# Shaping a minibinder for a bacterial sulfur oxidation protein

The target is a bacterial intracellular sulfur oxidation protein.

Target sequence: MKKILFAVYTSPAGSIWINETFRSIFGMYGQDIEPVALLLNEAVLAVHTNCKPELCGVLPLSITFRYIEKYGTKVYAVKEDLERFDIKENEIDTHWNLQILSKSDLPEFLHSFDNVIFF

Starting binder: SPAVYQVISIMLTQGGTPKAYKKVLDIVKKMSKSDRKRARELALMFKDFFKPKDLKKLLSVIDNN

Predicted complex (target, then binder):
């Protein structure tokens, strides 16, 4: 089974691309792939409890959260990016089951994967 | 171009080996000037994700080929 990192780094308008990205991630479970998500740059904005993509006419995050729970999908975010956008731990939606990595951990973390796909 | 992302992925996941460097060099040699510029931009965007030695080597390969 290949372990593939989905590095989500773009700035989605109202997190529209975050739902599309996770749809792609969940599709990997059918292809003998262990997908892992890493949120960085502006993509970390999606983890805030106030993130409501349905207000922009797209699918709500509840669907993504249901599949995260179903598959046990591991989701990470970069600590320094959360701090840059002033996202405090108590403001992170717990449905992400988010694990936080510092920039100093990133090189070794990335080395553990077979491939990286960029969004 | 897919080659741009492929070079970054190889260096992030397999950098530090002669095999990884050879693979990256072969890809970079076939890149257009615009693809090399884009690869450099993307490498710098993700600079903290690389082991420092691997980033330095990747930029050298891009700049010198």
């Amino acid at each position: 089974m290949k372990k593939i990192l989905f590095a989500v780094y773009t700035s989605p308008a109202g997190s529209i691309w975050i739902n599309e990205t996770f749809r792609s991630i969940f599709g990997m479970y059918g292809q003998d792939i262990e997908p892992v998500a890493l949120l960085l740059n502006e993509a970390v904005l999606a983890v805030h409890t106030n993130c409501k993509p349905e207000l922009c006419g797209v699918l709500p995050l509840s669907i993504t959260f249901r599949y995260i729970e179903k598959y046990g999908t591991k989701v990470y975010a970069v600590k320094e990016d959360l701090e840059r956008f002033d996202i405090k731990e108590n403001e992170i939606d717990t449905h992400w089951n988010l694990q936080i990595l510092s920039k100093s951990d990133l090189p070794e973390f990335l080395h553990s994967f077979d491939n990286v796909i960029f969004f | 171009s897919p080659a741009v992302y492929q070079v970054i992925s190889i260096m992030l996941t397999q950098g530090g080996t002669p095999k990884a460097y050879k693979k990256v060099l072969d890809i970079v040699k076939k890149m257009s000037k615009s693809d090399r510029k884009r690869a450099r931009e993307l490498a710098l965007m993700f600079k903290d994700f690389f082991k420092p030695k691997d980033l330095k080597k990747l930029l050298s390969v891009i700049d010198n080929n």

Every structure and change in binding described here is computed, not measured.

## Helix 3 and its partner on helix 1

Problem: Would Phe46→Tyr be a gain or a loss for binding to the target?

Solution: A large predicted loss. On the binder's helix 3, Phe46 packs against the target's Tyr9, Leu40 and Phe118. With tyrosine, the binder finds no reliable placement, perhaps because a hydroxyl is costly to bury among these side chains.

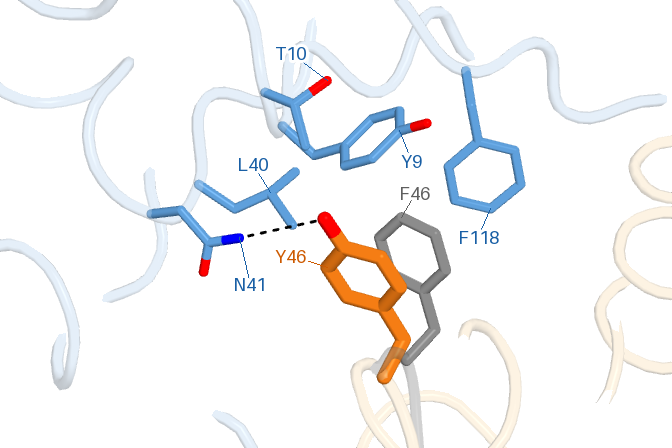
Phe46→Tyr beside target Tyr9, Leu40 and Phe118, with the old side chain gray, the new one orange and target residues blue. In every panel, a dashed line is a polar contact in that particular model; the text goes by what most predictions agree on, which may be fewer bonds.

Problem: How does Leu42→Glu change binding?

Solution: It leaves predicted binding about as is, so the starting design stays. Either side chain at this helix 3 position only grazes the target's Tyr9, which may be why a charge is tolerated.

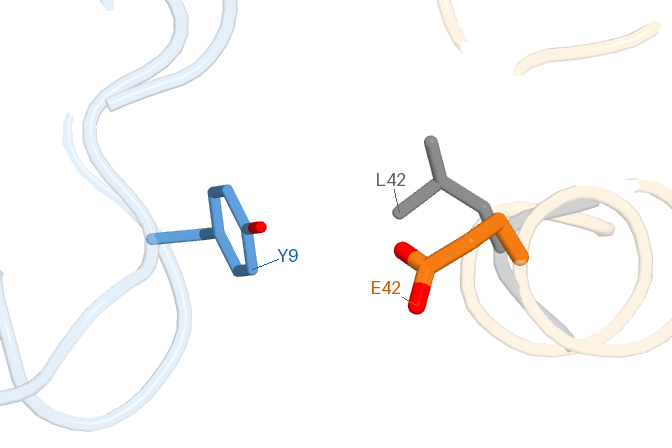
Leu42→Glu near target Tyr9.

Problem: True or false: Ile8→Phe/Phe46→Met strengthens binding.

Solution: False; predicted binding gets much weaker. Ile8, on the binder's helix 1, shares the target's Phe118 with Phe46. The variant has no dependable docked structure, and either the added ring or the removed one could be responsible.

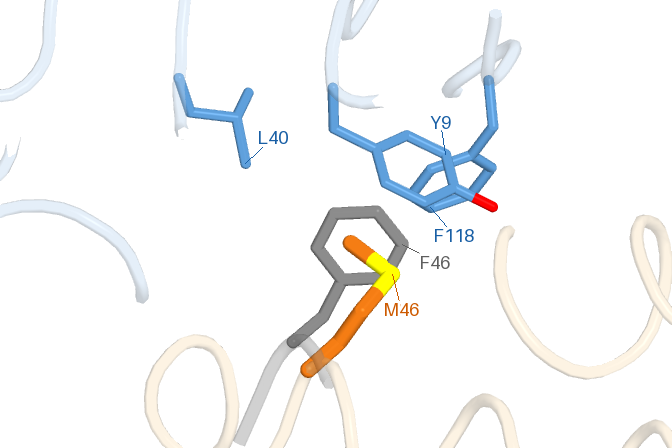
Phe46→Met with target Tyr9, Leu40 and Phe118.

## The loop after helix 3

Problem: Is Lys51→Tyr a gain or a loss?

Solution: A large predicted gain, making this the best design so far. The binder's Lys51 forms a salt bridge with the target's Glu108, whereas tyrosine lies against Pro107 and His111. A broad ring covering those residues is probably worth more than an exposed charge pair. The backbone hydrogen bond to His111 also shifts from the binder's Thr13 to Leu12.

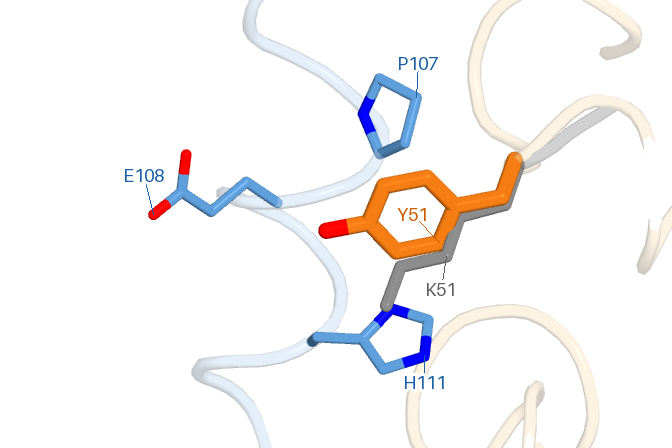
Lys51→Tyr with target Pro107, Glu108 and His111.

## Around the target's Phe118 and His111

Problem: What does Ile8→Leu/Leu42→Met do to binding?

Solution: It boosts predicted binding, and both substitutions join Tyr51 in the best design so far. The binder's Leu8 keeps isoleucine's contact with the target's Phe118. Met42 now reaches that ring too, where Leu42 had no steady partner. Fuller nonpolar packing is a plausible cause, though neither substitution can take sole credit.

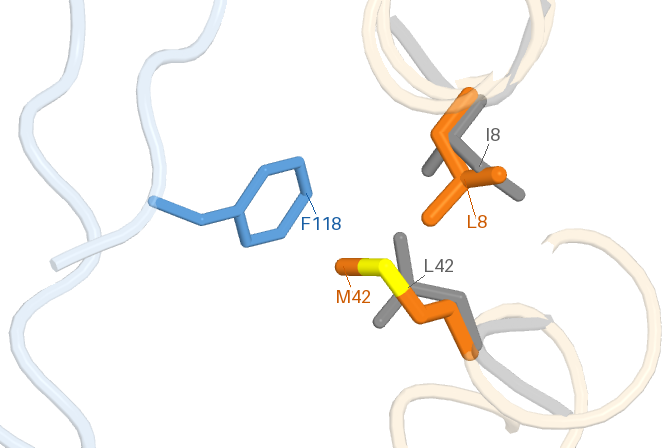
Ile8→Leu/Leu42→Met around target Phe118.

Problem: True or false: Gly15→Val improves binding.

Solution: False; predicted binding weakens. In the loop after the binder's helix 1, Gly15 makes a backbone hydrogen bond to the target's His111. Valine trades that bond for packing, possibly because a branched residue cannot adopt glycine's backbone shape.

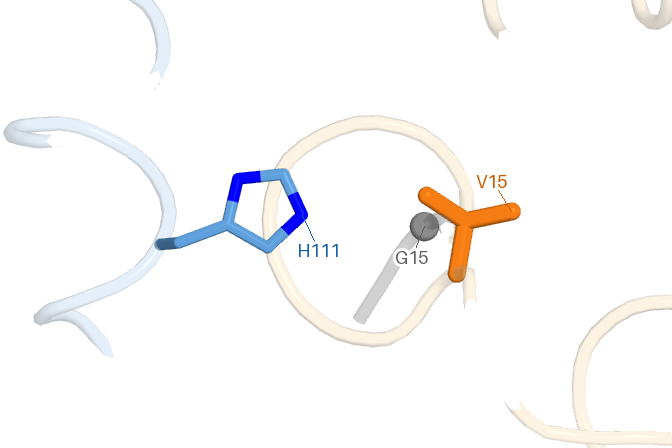
Gly15→Val beside target His111.

## The nonpolar center

Problem: Would Leu12→Phe/Phe49→Trp be a gain or a loss?

Solution: A predicted loss. On the binder's helix 1, Phe12 keeps leucine's contacts and adds the target's Val116 and Phe118. On helix 3, Trp49 touches the same residues as Phe49. However, the binder's Met42 loses Phe118 and its Met45 loses the target's Tyr9, suggesting that the extra bulk displaces neighbors.

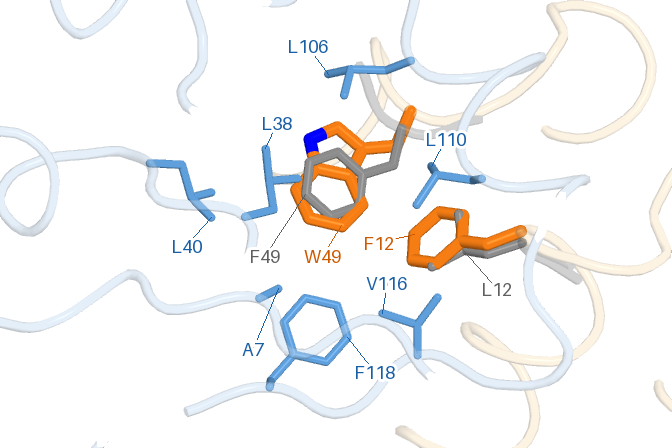
Leu12→Phe/Phe49→Trp among target Ala7, Leu38, Leu40, Leu106, Leu110, Val116 and Phe118.

Problem: How does Gln14→Ala/Phe46→Tyr affect binding?

Solution: It sharply erodes predicted binding. Binder position 14, on helix 1, only brushes the target's His111 before and after. Tyr46 gives up the target's Leu40, and the binder's Met45 and Phe49 also shed contacts. Tyrosine is the likelier cause, given its earlier result alone.

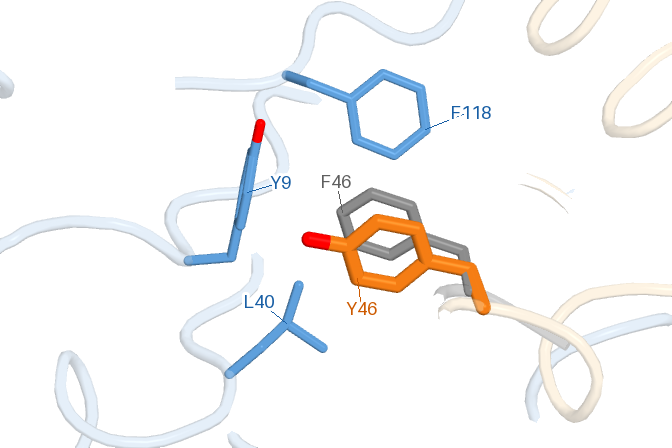
Phe46→Tyr with target Tyr9, Leu40 and Phe118.

Problem: True or false: Phe46→Trp strengthens binding.

Solution: False; binding is expected to weaken. Tryptophan keeps phenylalanine's partners and reaches the target's Ala7, but the binder's Phe49 loses that same residue. The site seems best matched to phenylalanine's size and wholly nonpolar ring.

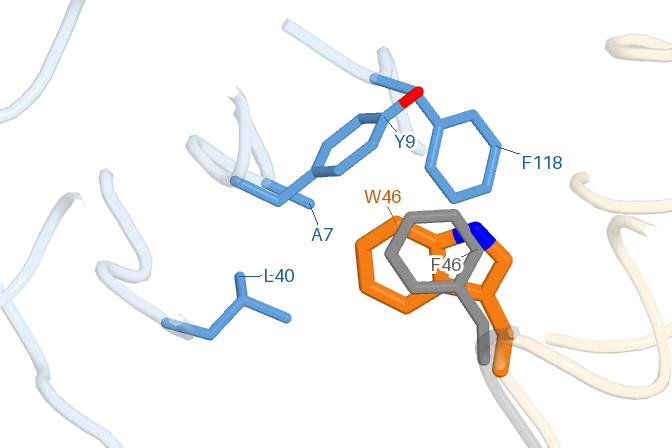
Phe46→Trp with target Ala7, Tyr9, Leu40 and Phe118.

## The flanks of helix 3

Problem: Is Met45→Val/Tyr51→Asn a gain or a loss?

Solution: A large predicted loss. The binder's Met45 packs against the target's Tyr9, while the shorter valine merely skims Asn41. Asn51 hardly reaches the target's Pro107 and His111, and the binder's Leu12 and Gly15 lose their backbone bonds to His111, although Thr13 regains one. Either substitution could contribute.

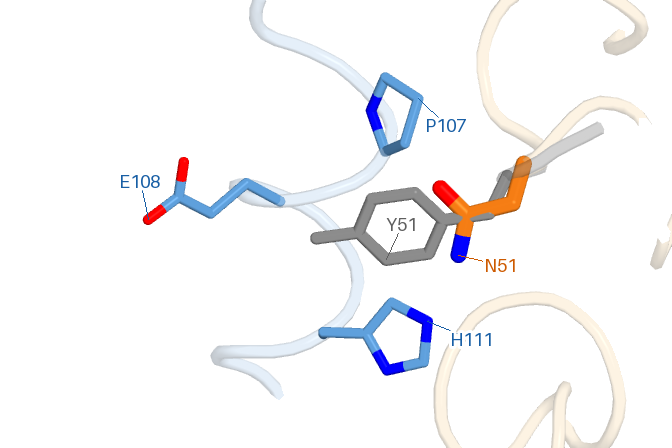
Tyr51→Asn with target Pro107, Glu108 and His111.

## Along helix 1

Problem: How does Ser9→Thr change binding?

Solution: It leaves predicted binding essentially as is, so serine stays. The binder's Ser9 hydrogen-bonds to the target's Asn115 and the backbone of Val116. Threonine also has a hydroxyl and keeps the Val116 bond, while packing against Asn115 instead, apparently an even trade.

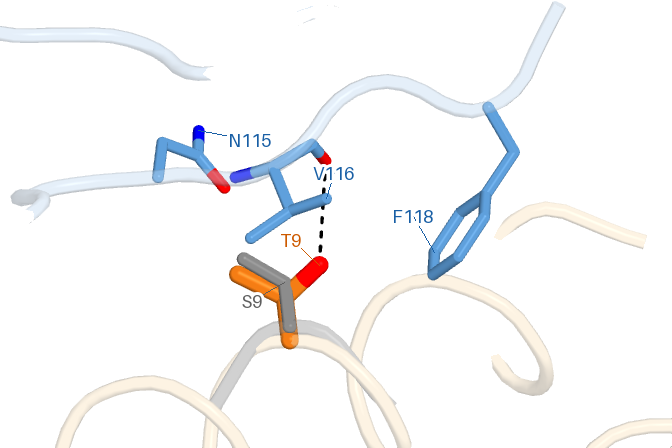
Ser9→Thr with target Asn115, Val116 and Phe118.

Problem: True or false: Leu8→Met tightens binding.

Solution: False; predicted binding is essentially unchanged, and leucine stays. Both nonpolar side chains rest on the target's Phe118. The binder's Ser9 loses its hydrogen bond to Asn115 at no evident cost.

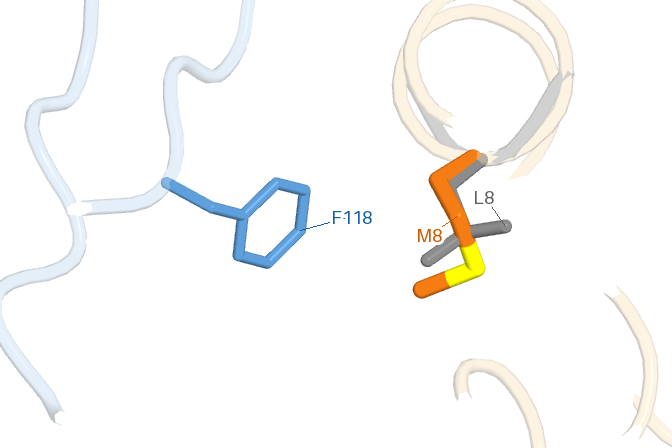
Leu8→Met against target Phe118.

Problem: Would Thr13→Val/Asp54→Asn be a gain or a loss?

Solution: A predicted loss. The binder's Val13 packs against the target's Phe113, Asp114 and Asn115, just as threonine does. Position 54, on helix 4, stays at the fringe of the target's His111. A hydroxyl and a charge are removed, but these contacts do not explain the decline.

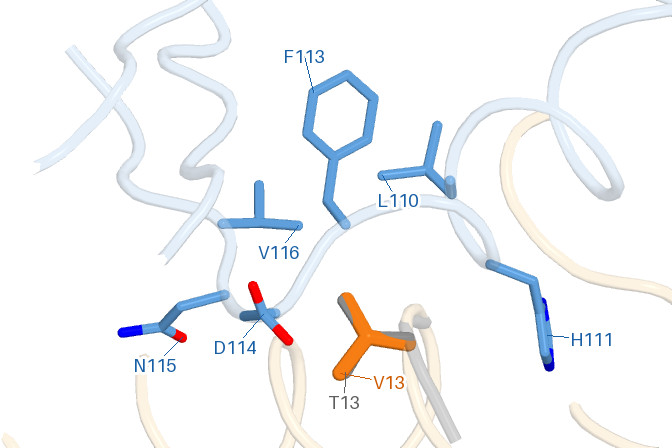
Thr13→Val with target His111, Phe113, Asp114 and Asn115.

Problem: What does Leu12→Glu/Gln14→Lys do to binding?

Solution: It greatly erodes predicted binding. The binder's Glu12 retains the contact with the target's Leu110 and the backbone bond to His111, while Lys14 remains peripheral. The binder's Met42 slips off Phe118. Placing a charge against Leu110 is a likely penalty, though it is not tested alone.

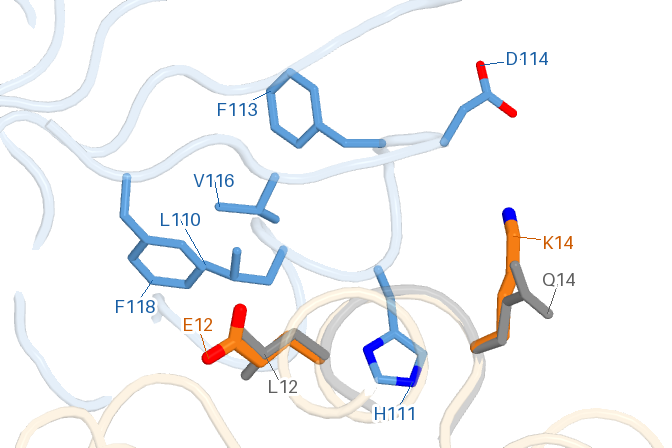
Leu12→Glu/Gln14→Lys near target Leu110, His111, Phe113 and Asp114.

## Across the nonpolar face

Problem: True or false: Leu8→Ile/Met45→Ile strengthens binding.

Solution: False; predicted binding gets weaker. The binder's Ile8 still meets the target's Phe118, but Ile45 loses Tyr9 and finds no lasting partner. As with valine, a shorter, branched residue seems to lack methionine's reach, though the return to Ile8 may also matter.

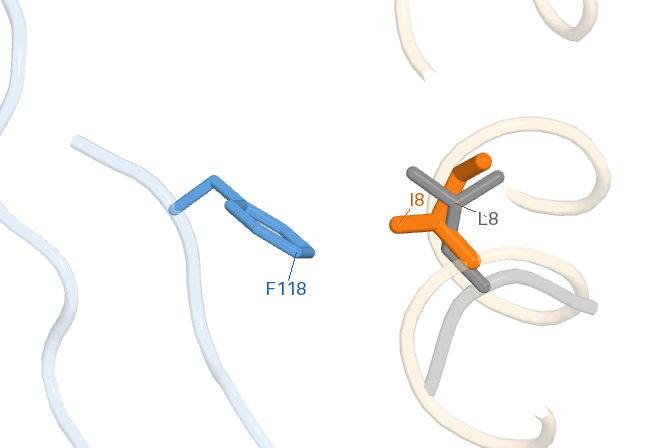
Leu8→Ile against target Phe118.

Problem: Is Phe49→Gln a gain or a loss?

Solution: A large predicted loss. The binder's Phe49 nestles among the target's Ala7, Leu38, Leu40, Leu106, Leu110 and Phe118. With glutamine, no convincing complex emerges, probably because a polar amide cannot replace a ring in this oily pocket.

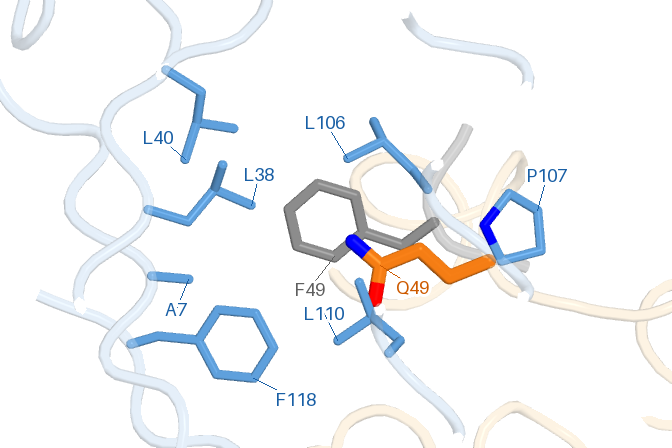
Phe49→Gln laid onto the earlier design's pose, among target Ala7, Leu38, Leu40, Leu106, Leu110 and Phe118.

Problem: How does Tyr51→Ile change binding?

Solution: It strongly erodes predicted binding. Isoleucine still touches the target's His111 but loses Pro107, and the binder's Phe49 loses Ala7. Being nonpolar appears insufficient here without the span of tyrosine's ring.

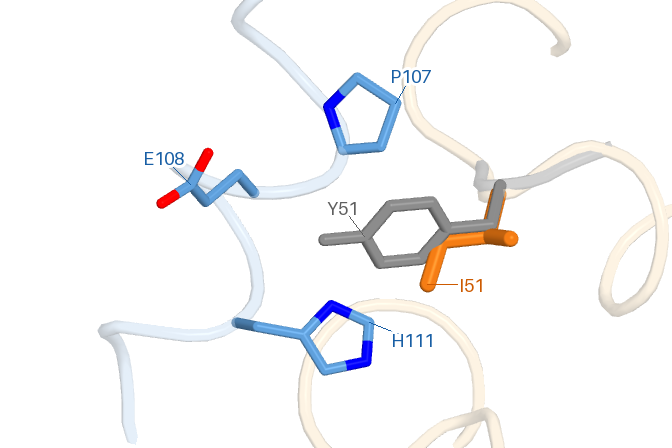
Tyr51→Ile with target Pro107, Glu108 and His111.

## What this target wants from a binder

The best design overall carries Ile8→Leu/Leu42→Met/Lys51→Tyr. It is predicted to bind far better than the starting design, with a confidently modelled interface.

Final binder: SPAVYQVLSIMLTQGGTPKAYKKVLDIVKKMSKSDRKRAREMALMFKDFFYPKDLKKLLSVIDNN

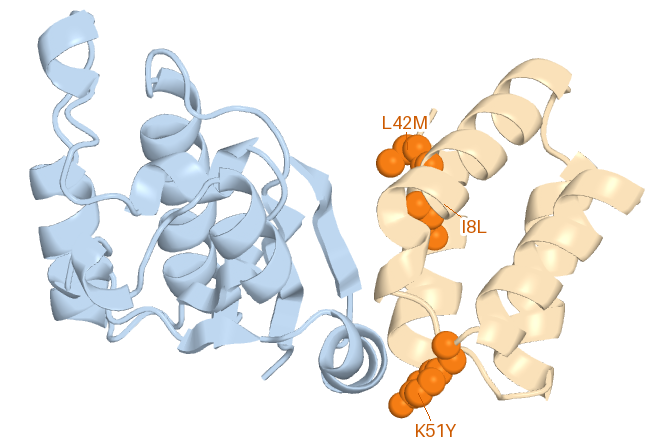
The final complex, with the target pale blue, the binder pale orange and side chains that differ from the start as orange spheres.

The predictions favor phenylalanines at binder positions 46 and 49, filling the nonpolar site around the target's Leu40 and Phe118. Around them, they favor leucine or methionine at 8, leucine at 12, and methionines at 42 and 45, which reach the target's Phe118 and Tyr9 respectively.

At the edges, they favor Tyr51 across the target's Pro107 and His111, Gly15 for its backbone bond, and serine or threonine at binder position 9 to bond with the target's Val116. The binder's Thr13 is retained, as are its untested contacts from Tyr5 to Phe118 and from Asp48 to Lys103.

The predictions argue against polar groups or larger rings in the center, shorter side chains at 45 and 51, and valine at 15.